Q: The target is a DUF2605 domain-containing protein from Cyanobacteriota: MSRPHIPEPSLLKKVLEPLLEDFQYWFERSRTFLETETIEFLETHEQQDLLHRVIKAQQEVNSAKMMLEATGCQAGVDMSVLMPWHHLLTECWQISMRFRAQHSQALNVRE

The starting binder is a nanobody, numbered sequentially along its chain: QVQLQESGGGLVQPGGSLRLSCAASGTGANLNSMGWYRQAPGKERELVASILSGGLTNYAESVEGRFTISRDNVKNTLYLQMNSLKPEDTAMYYCRDERRGSWGQGTQVTVSS

Computed backbone of the complex, before any changes:
Amino acid sequence: MSRPHIPEPSLLKKVLEPLLEDFQYWFERSRTFLETETIEFLETHEQQDLLHRVIKAQQEVNSAKMMLEATGCQAGVDMSVLMPWHHLLTECWQISMRFRAQHSQALNVRE
Amino acid sequence: QVQLQESGGGLVQPGGSLRLSCAASGTGANLNSMGWYRQAPGKERELVASILSGGLTNYAESVEGRFTISRDNVKNTLYLQMNSLKPEDTAMYYCRDERRGSWGQGTQVTVSS
């Protein structure tokens, strides 16, 4: 786990802003996946819970990015928030990879 | 336009190691959100590892603990260190700039005894 420095405003913009944009990108990709696919190895409530958590995380990331911009890059983001976002994204990514592997195996078996 | 060039693939015995490189070039080239993908014969291209702008990484379960994604932002080069290679790791490996959707041409990794 990397330790945040006492950051200069330009360092916050160079490091934190791109990180927030990456979370925005990956959570949107995950949300689209969860909204458009039926994931057969999840119960319906598990998929809905995951989707709701992703939507909430999107809102949190968007708010953090607006705060960073509004304060002229004077505000940081606490590690207590970054780590849950990372864990959620990892969960979504592992589910997506499992889903795609099962689709590939099904196609191969039919041959 | 961002151009990506992979290198470092080859033929290796099971248990061996390889280090793949992906050099990024072009106007606006950066390595903020990058991924390594692989495609085995007859299968779809699959994400193997990714790295975000803060250095946060994710790995496919099948490679966790064996592969390490990293980058050198001074050289604009993305790396994939692959240890303890197995025959099922045989594939064409591609790097991708996730935000721009750009792909490299690929480098072949073959693990065979």
């Amino acid at each position: 786990m990397s330790r945040p420095h006492i950051p200069e405003p330009s360092l916050l913009k160079k490091v934190l802003e791109p990180l927030l944009e990456d979370f925005q990108y990956w959570f949107e990709r995950s949300r689209t996946f969860l909204e458009t696919e039926t994931i057969e190895f999840l119960e319906t409530h598990e998929q809905q819970d995951l989707l709701h958590r992703v939507i909430k995380a999107q809102q949190e990331v968007n708010s953090a990015k607006m705060m960073l911009e509004a304060t002229g890059c004077q505000a940081g983001v606490d590690m207590s928030v970054l780590m849950p976002w990372h864990h959620l994204l990892t969960e979504c990514w592992q589910i997506s990879m499992r889903f795609r592997a099962q689709h590939s195996q099904a196609l191969n078996v039919r041959e | 336009q961002v151009q990506l060039q992979e290198s470092g693939g080859g033929l290796v015995q099971p248990g061996g190691s390889l280090r793949l490189s992906c050099a990024a070039s072009g106007t606006g080239a950066n390595l903020n959100s990058m991924g390594w993908y692989r495609q085995a014969p007859g299968k779809e291209r699959e994400l193997v590892a990714s790295i975000l702008s803060g250095g946060l990484t994710n790995y496919a379960e099948s490679v966790e603990g064996r592969f390490t994604i990293s980058r050198d932002n001074v050289k604009n080069t993305l790396y994939l260190q692959m240890n303890s290679l197995k025959p099922e790791d045989t594939a064409m490996y591609y790097c991708r700039d996730e935000r721009r959707g750009s792909w490299g041409q690929g480098t072949q990794v073959t693990v065979s005894s």

Where do they meet?

A: On a helical surface, where the target's hydrophobic L19, F23, W26 and W93 lie near its acidic E21 and D22 and polar H86 and T90. All structures and binding effects here are a prediction model's presumably reasonable guesses, not measurements.

Q: Binder S53, in CDR2, touches target P18 and hydrogen-bonds to target D22 through both side chain and backbone. Will S53A let the binder engage more strongly?

A: Yes, more strongly in the prediction, so this becomes the working design. Alanine keeps the backbone bond and rests against both residues. The hydroxyl seems dispensable, though the pose also shifts, so the gain may not be purely local.

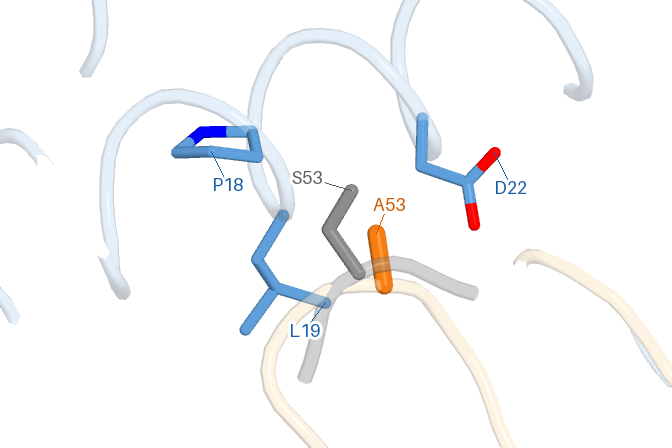
S53A beside target P18, L19 and D22, with the old side chain gray, the new one orange and target residues blue. Here and below, any dashes link polar atoms that lie close in one sampled model; the text counts only contacts that most of the models share.

Q: Binder S33 contacts target D22, W26 and W93, binder S50 bonds to target H86, and binder L56 lies against target L19, F23 and L82. Is S33N+S50K+L56Q harmful or helpful to the complex?

A: Very harmful, as modelled. No reliable pose emerges. Burying a lysine or making the leucine polar could be costly, but this mutant cannot separate the causes.

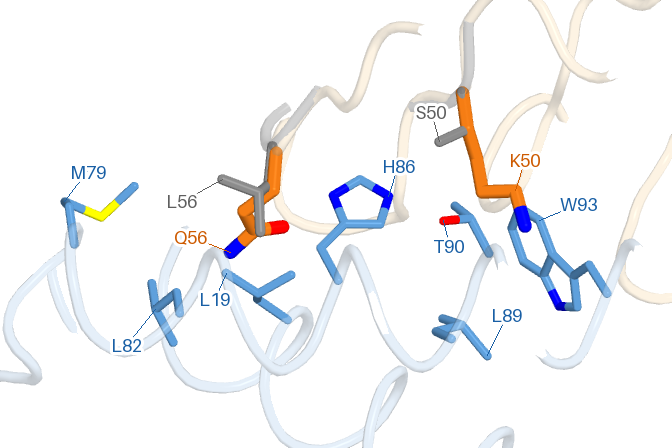
L56Q and S50K overlaid on the earlier pose, near target L19, L82, H86 and W93.

Q: In CDR1, binder S33 hydrogen-bonds to target D22 and W26. Does the single mutant S33R bind less well than the working design?

A: Yes, it is predicted to bind far less well, and cannot be placed with confidence. Arginine is probably too long for this space, despite the nearby acid.

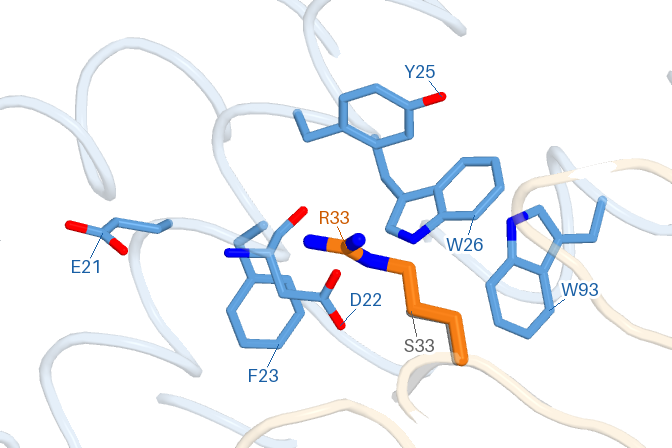
S33R overlaid on the earlier pose, near target D22, W26 and W93.

Q: Binder L52, in CDR2, nestles among target L19, F23, H86, L89 and W93. Will L52E strengthen engagement?

A: No, predicted binding is much weaker, with no dependable pose. A carboxylate would likely lose its surrounding water in this largely hydrophobic pocket and get little in return.

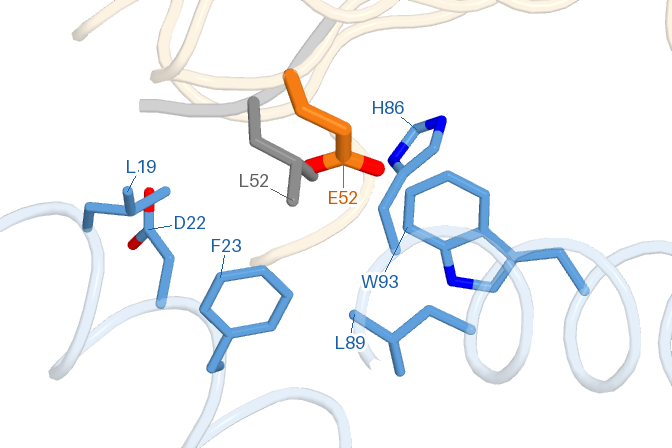
L52E among target L19, F23, H86, L89 and W93.

Q: Binder G54 only grazes target V15, while binder S33 bonds to target D22 and W26, and binder L56 covers the patch around target L19. Does S33P+G54R+L56M harm or help?

A: It harms the modelled complex greatly, leaving its arrangement uncertain. Proline cannot supply serine's hydrogen bonds, but either other mutation could share the blame.

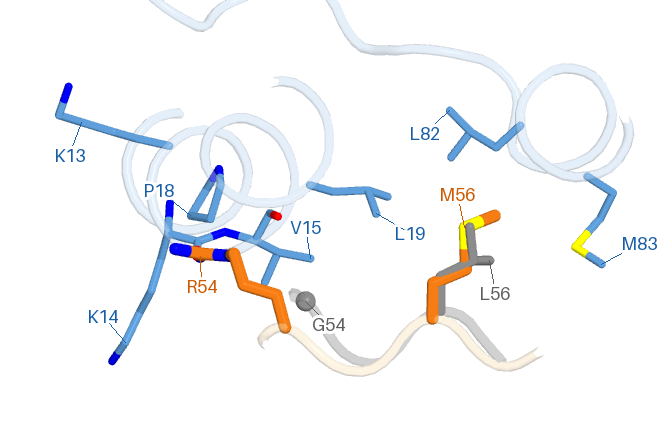
L56M and G54R overlaid on the earlier pose, near target V15, P18, L19 and L82.

Q: Does S33H, replacing the binder's serine beside target D22, W26 and W93, bind less well?

A: Yes, less well by prediction. Histidine still bonds to target D22 but loses both tryptophan contacts, suggesting that its ring fits poorly here.

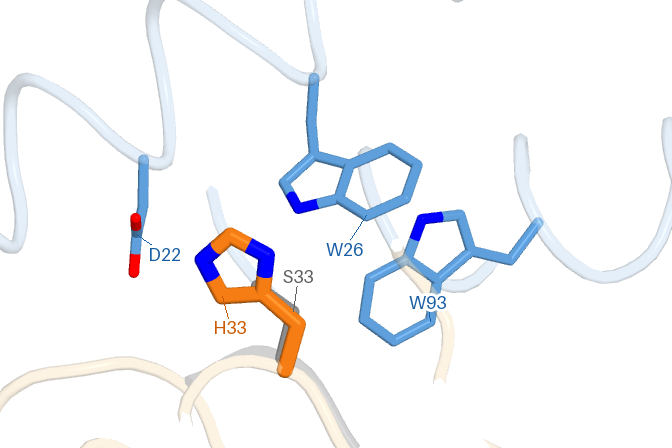
S33H with target D22, W26 and W93.

Q: Binder G54, in CDR2, hardly reaches target V15. Will G54F give a stronger hold?

A: No, the computed hold is weaker. Phenylalanine does reach target V15 and P18, but binder A53 stops packing against target D22. The bulky ring may unsettle the loop enough to outweigh its new contacts.

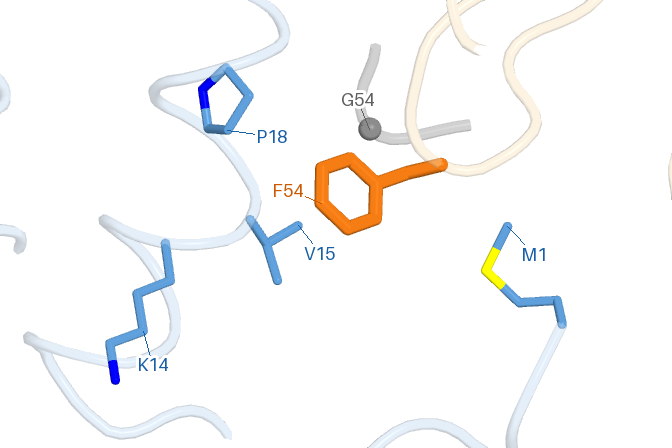
G54F near target K14, V15 and P18.

Q: Binder N32, in CDR1, just brushes target D22. Is N32R harmful or helpful?

A: Very helpful in the prediction, and it joins the working design. Arginine forms a salt bridge with target E21 and a hydrogen bond to the backbone of target P18. Binder R99 also gains a bridge to target E21, though some framework contacts are lost. Length and positive charge apparently suit this acidic edge.

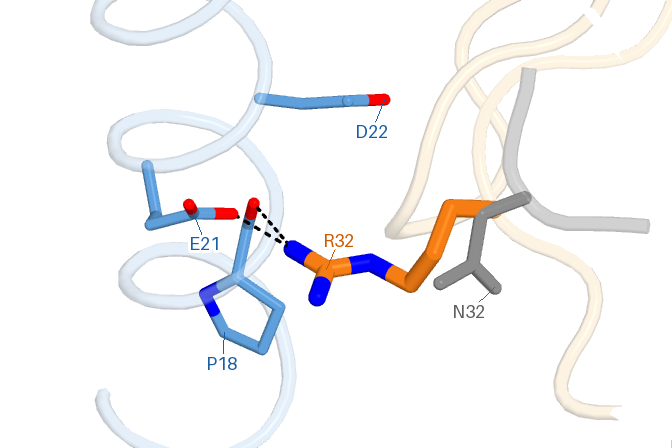
N32R with target P18, E21 and D22.

Q: Binder N58, in CDR2, touches target H86 and T90 and hydrogen-bonds to target H87. Does N58L bind less well?

A: Yes, it is expected to bind less well. Leucine touches all three but makes no hydrogen bond, and binder S50 loses contact with target W93. This spot seems to prefer a polar group.

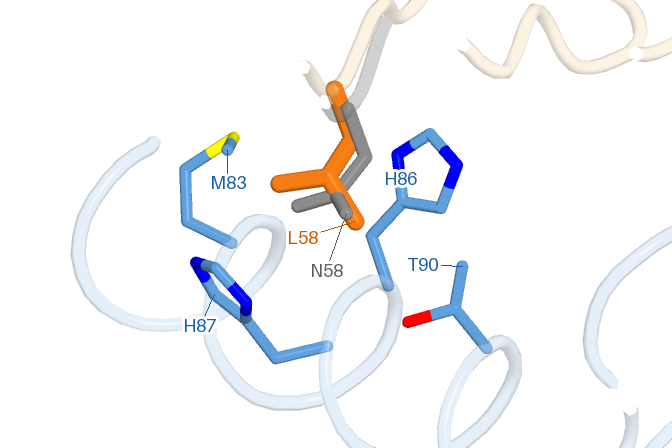
N58L against target H86, H87 and T90.

Q: Binder L56, in CDR2, now contacts target L19, F23, M79, L82 and H86. Will L56F engage the target more strongly?

A: No, far less strongly, as modelled. The ring gains target M83 but loses target F23 and L82. The pose shifts, and binder S33 no longer packs against the target's tryptophans. Shape probably matters here as well as hydrophobicity.

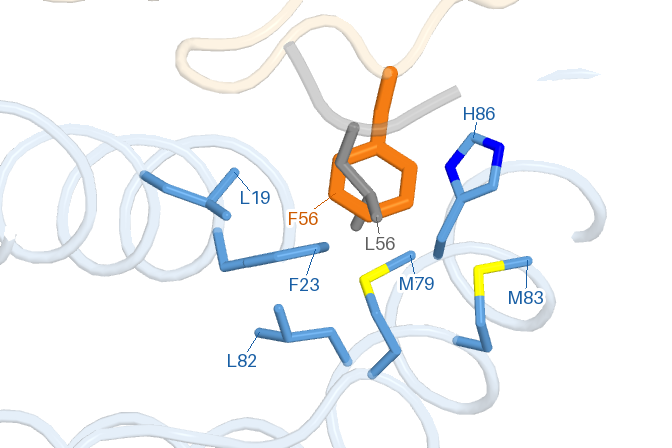
L56F among target L19, F23, M79, L82, M83 and H86.

Q: Binder S33, S50 and N58 hydrogen-bond to target D22, H86 and H87, respectively. Is S33R+S50T+N58S harmful or helpful?

A: Severely harmful by prediction, with no trustworthy pose. S33R was damaging alone and may be enough to explain this, so little can be said about its companions.

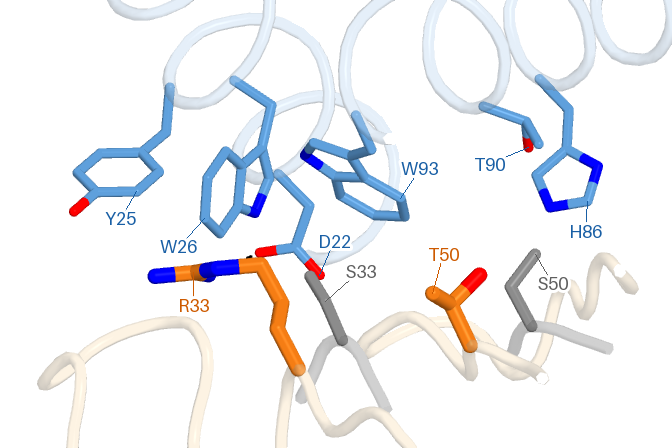
S33R and S50T near target D22, W26, H86 and W93.

Q: Does S33Y, replacing the binder serine that lies against target W26 and W93, bind less well?

A: Yes, predicted binding falls steeply, and no clear pose remains. Together with arginine and histidine, tyrosine points to a size limit at this position.

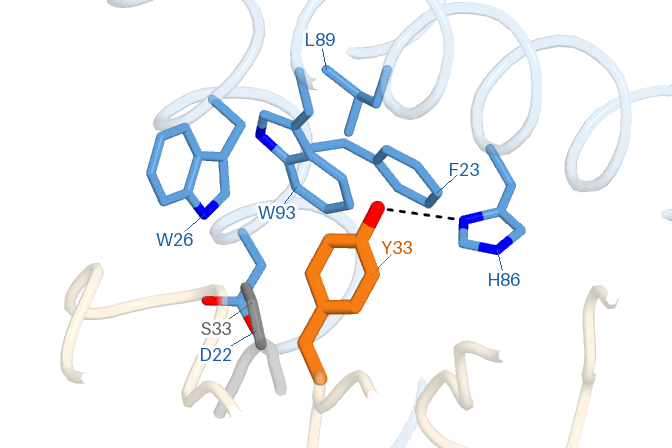
S33Y near target D22, F23, W26 and W93.

Q: Will S33N alone, exchanging that serine's hydroxyl bonded to target D22 and W26 for an amide, strengthen engagement?

A: Yes, predicted engagement is stronger, and the mutation is kept. Asparagine preserves both hydrogen bonds. The binder's framework regains contacts with target Q94, M97 and R98, while binder R99 loses its bridge to target E21. A compact amide may satisfy the same partners while letting the framework settle closer. That casts suspicion on the other mutations in S33N+S50K+L56Q, although that mutant also lacked N32R.

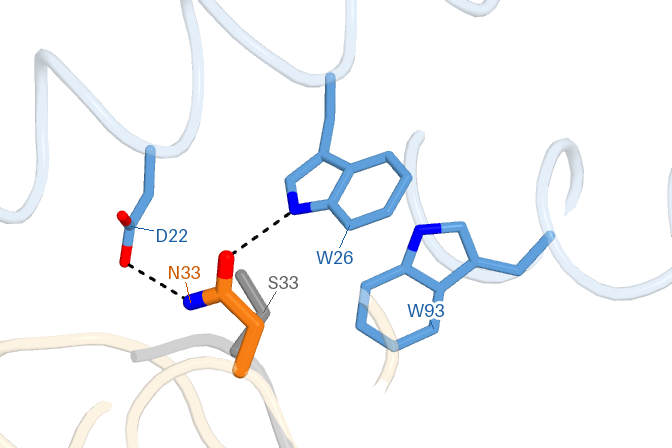
S33N with target D22, W26 and W93.

Q: Binder A53 rests on target P18, its backbone bonded to target D22. Does A53N harm or help?

A: It does great harm in the prediction, and the binder's placement becomes uncertain. Since alanine also outperforms serine, this spot likely favors something small and nonpolar.

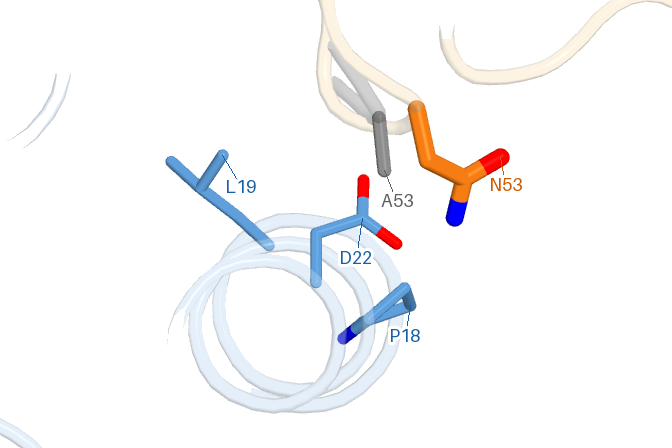
A53N overlaid on the earlier pose, beside target P18, L19 and D22.

Q: Binder A53 touches target P18, binder N58 bonds to target H87 and T90, and binder E98, in CDR3, lies along target W26 and W93. Does A53S+N58F+E98D bind less well?

A: Yes, far less well as computed, without a convincing pose. It reverses an earlier gain, removes a polar group and shortens a packing side chain, any of which might contribute.

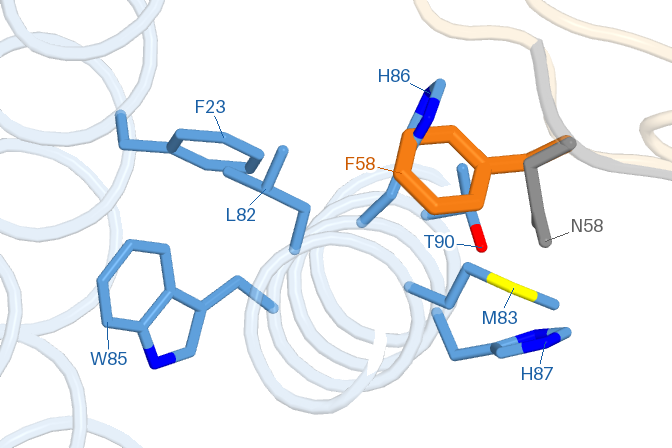
N58F overlaid on the earlier pose, near target H86, H87 and T90.

Q: Binder A29 in CDR1 and G55 in CDR2 make no lasting target contact, and binder G54 skims target V15. Will A29S+G54A+G55D engage more strongly?

A: Yes, more strongly in the model, and all three enter the working design. Binder A54 now touches target L19, while binder S29 and D55 still have no steady partner. The added methyl may fill a small gap, but no single mutation can be given the credit.

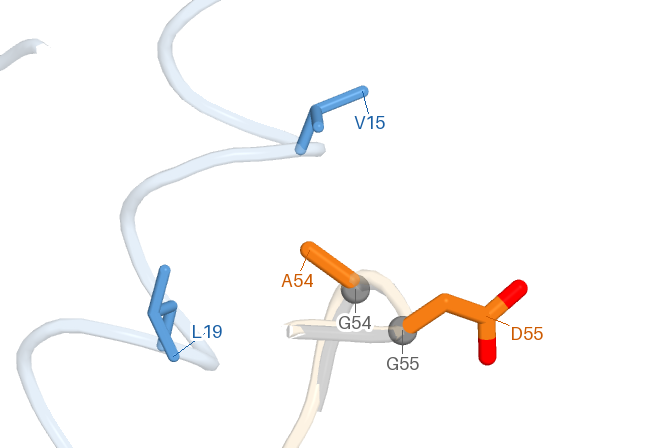
G54A and G55D near target V15 and L19.

Q: Binder N58 now touches target H86 and bonds to target T90. Is N58D harmful or helpful?

A: Neither; it is predicted to be roughly neutral, so asparagine stays. Aspartate contacts target H86 and H87 and hydrogen-bonds to the latter. With similar size and polarity, it seems to trade one bond for another.

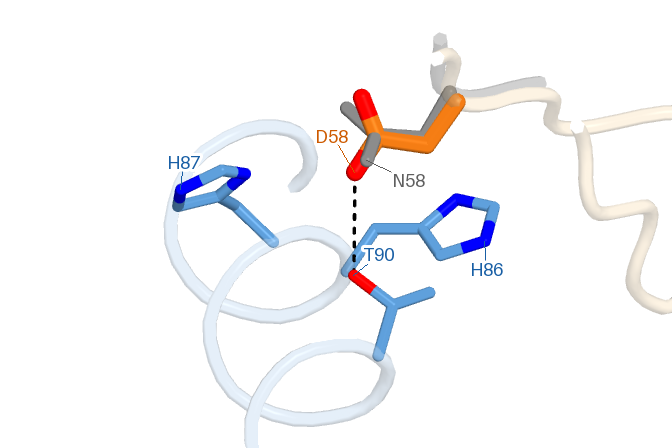
N58D with target H86, H87 and T90.

Q: Which design comes out best overall?

A: The one carrying A29S+N32R+S33N+S53A+G54A+G55D, with a confidently modelled interface and far better predicted binding than the start: QVQLQESGGGLVQPGGSLRLSCAASGTGSNLRNMGWYRQAPGKERELVASILAADLTNYAESVEGRFTISRDNVKNTLYLQMNSLKPEDTAMYYCRDERRGSWGQGTQVTVSS

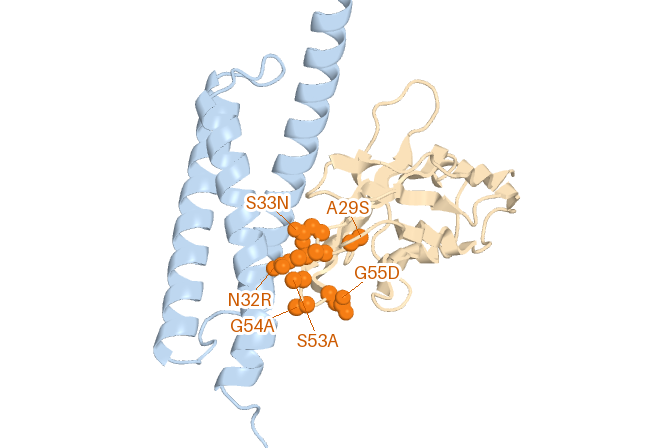
The whole final complex, with the target pale blue, the binder pale orange and side chains that differ from the start as orange spheres.

Q: What does this target want from a binder?

A: The predictions favor a hydrophobic center with polar partners around it. Leucines at binder positions 52 and 56 cover target L19 and F23. Arginine at binder 32 pairs with target E21 and D22, and a compact hydrogen-bonding residue at binder 33, preferably asparagine, links target D22 and W26. Alanine suits binder 53 and is accommodated at 54, while binder 58 does about equally well with asparagine or aspartate. The binder's CDR3 also covers target W26 and its framework covers target M97, though no mutant isolates their contributions.

On the binder, the predictions disfavor bulky residues at 33 and 54, polar ones at 53, an acid at 52, phenylalanine at 56 and loss of hydrogen bonding at 58. A larger side chain seems to pay only where it has room and leaves the central contacts intact.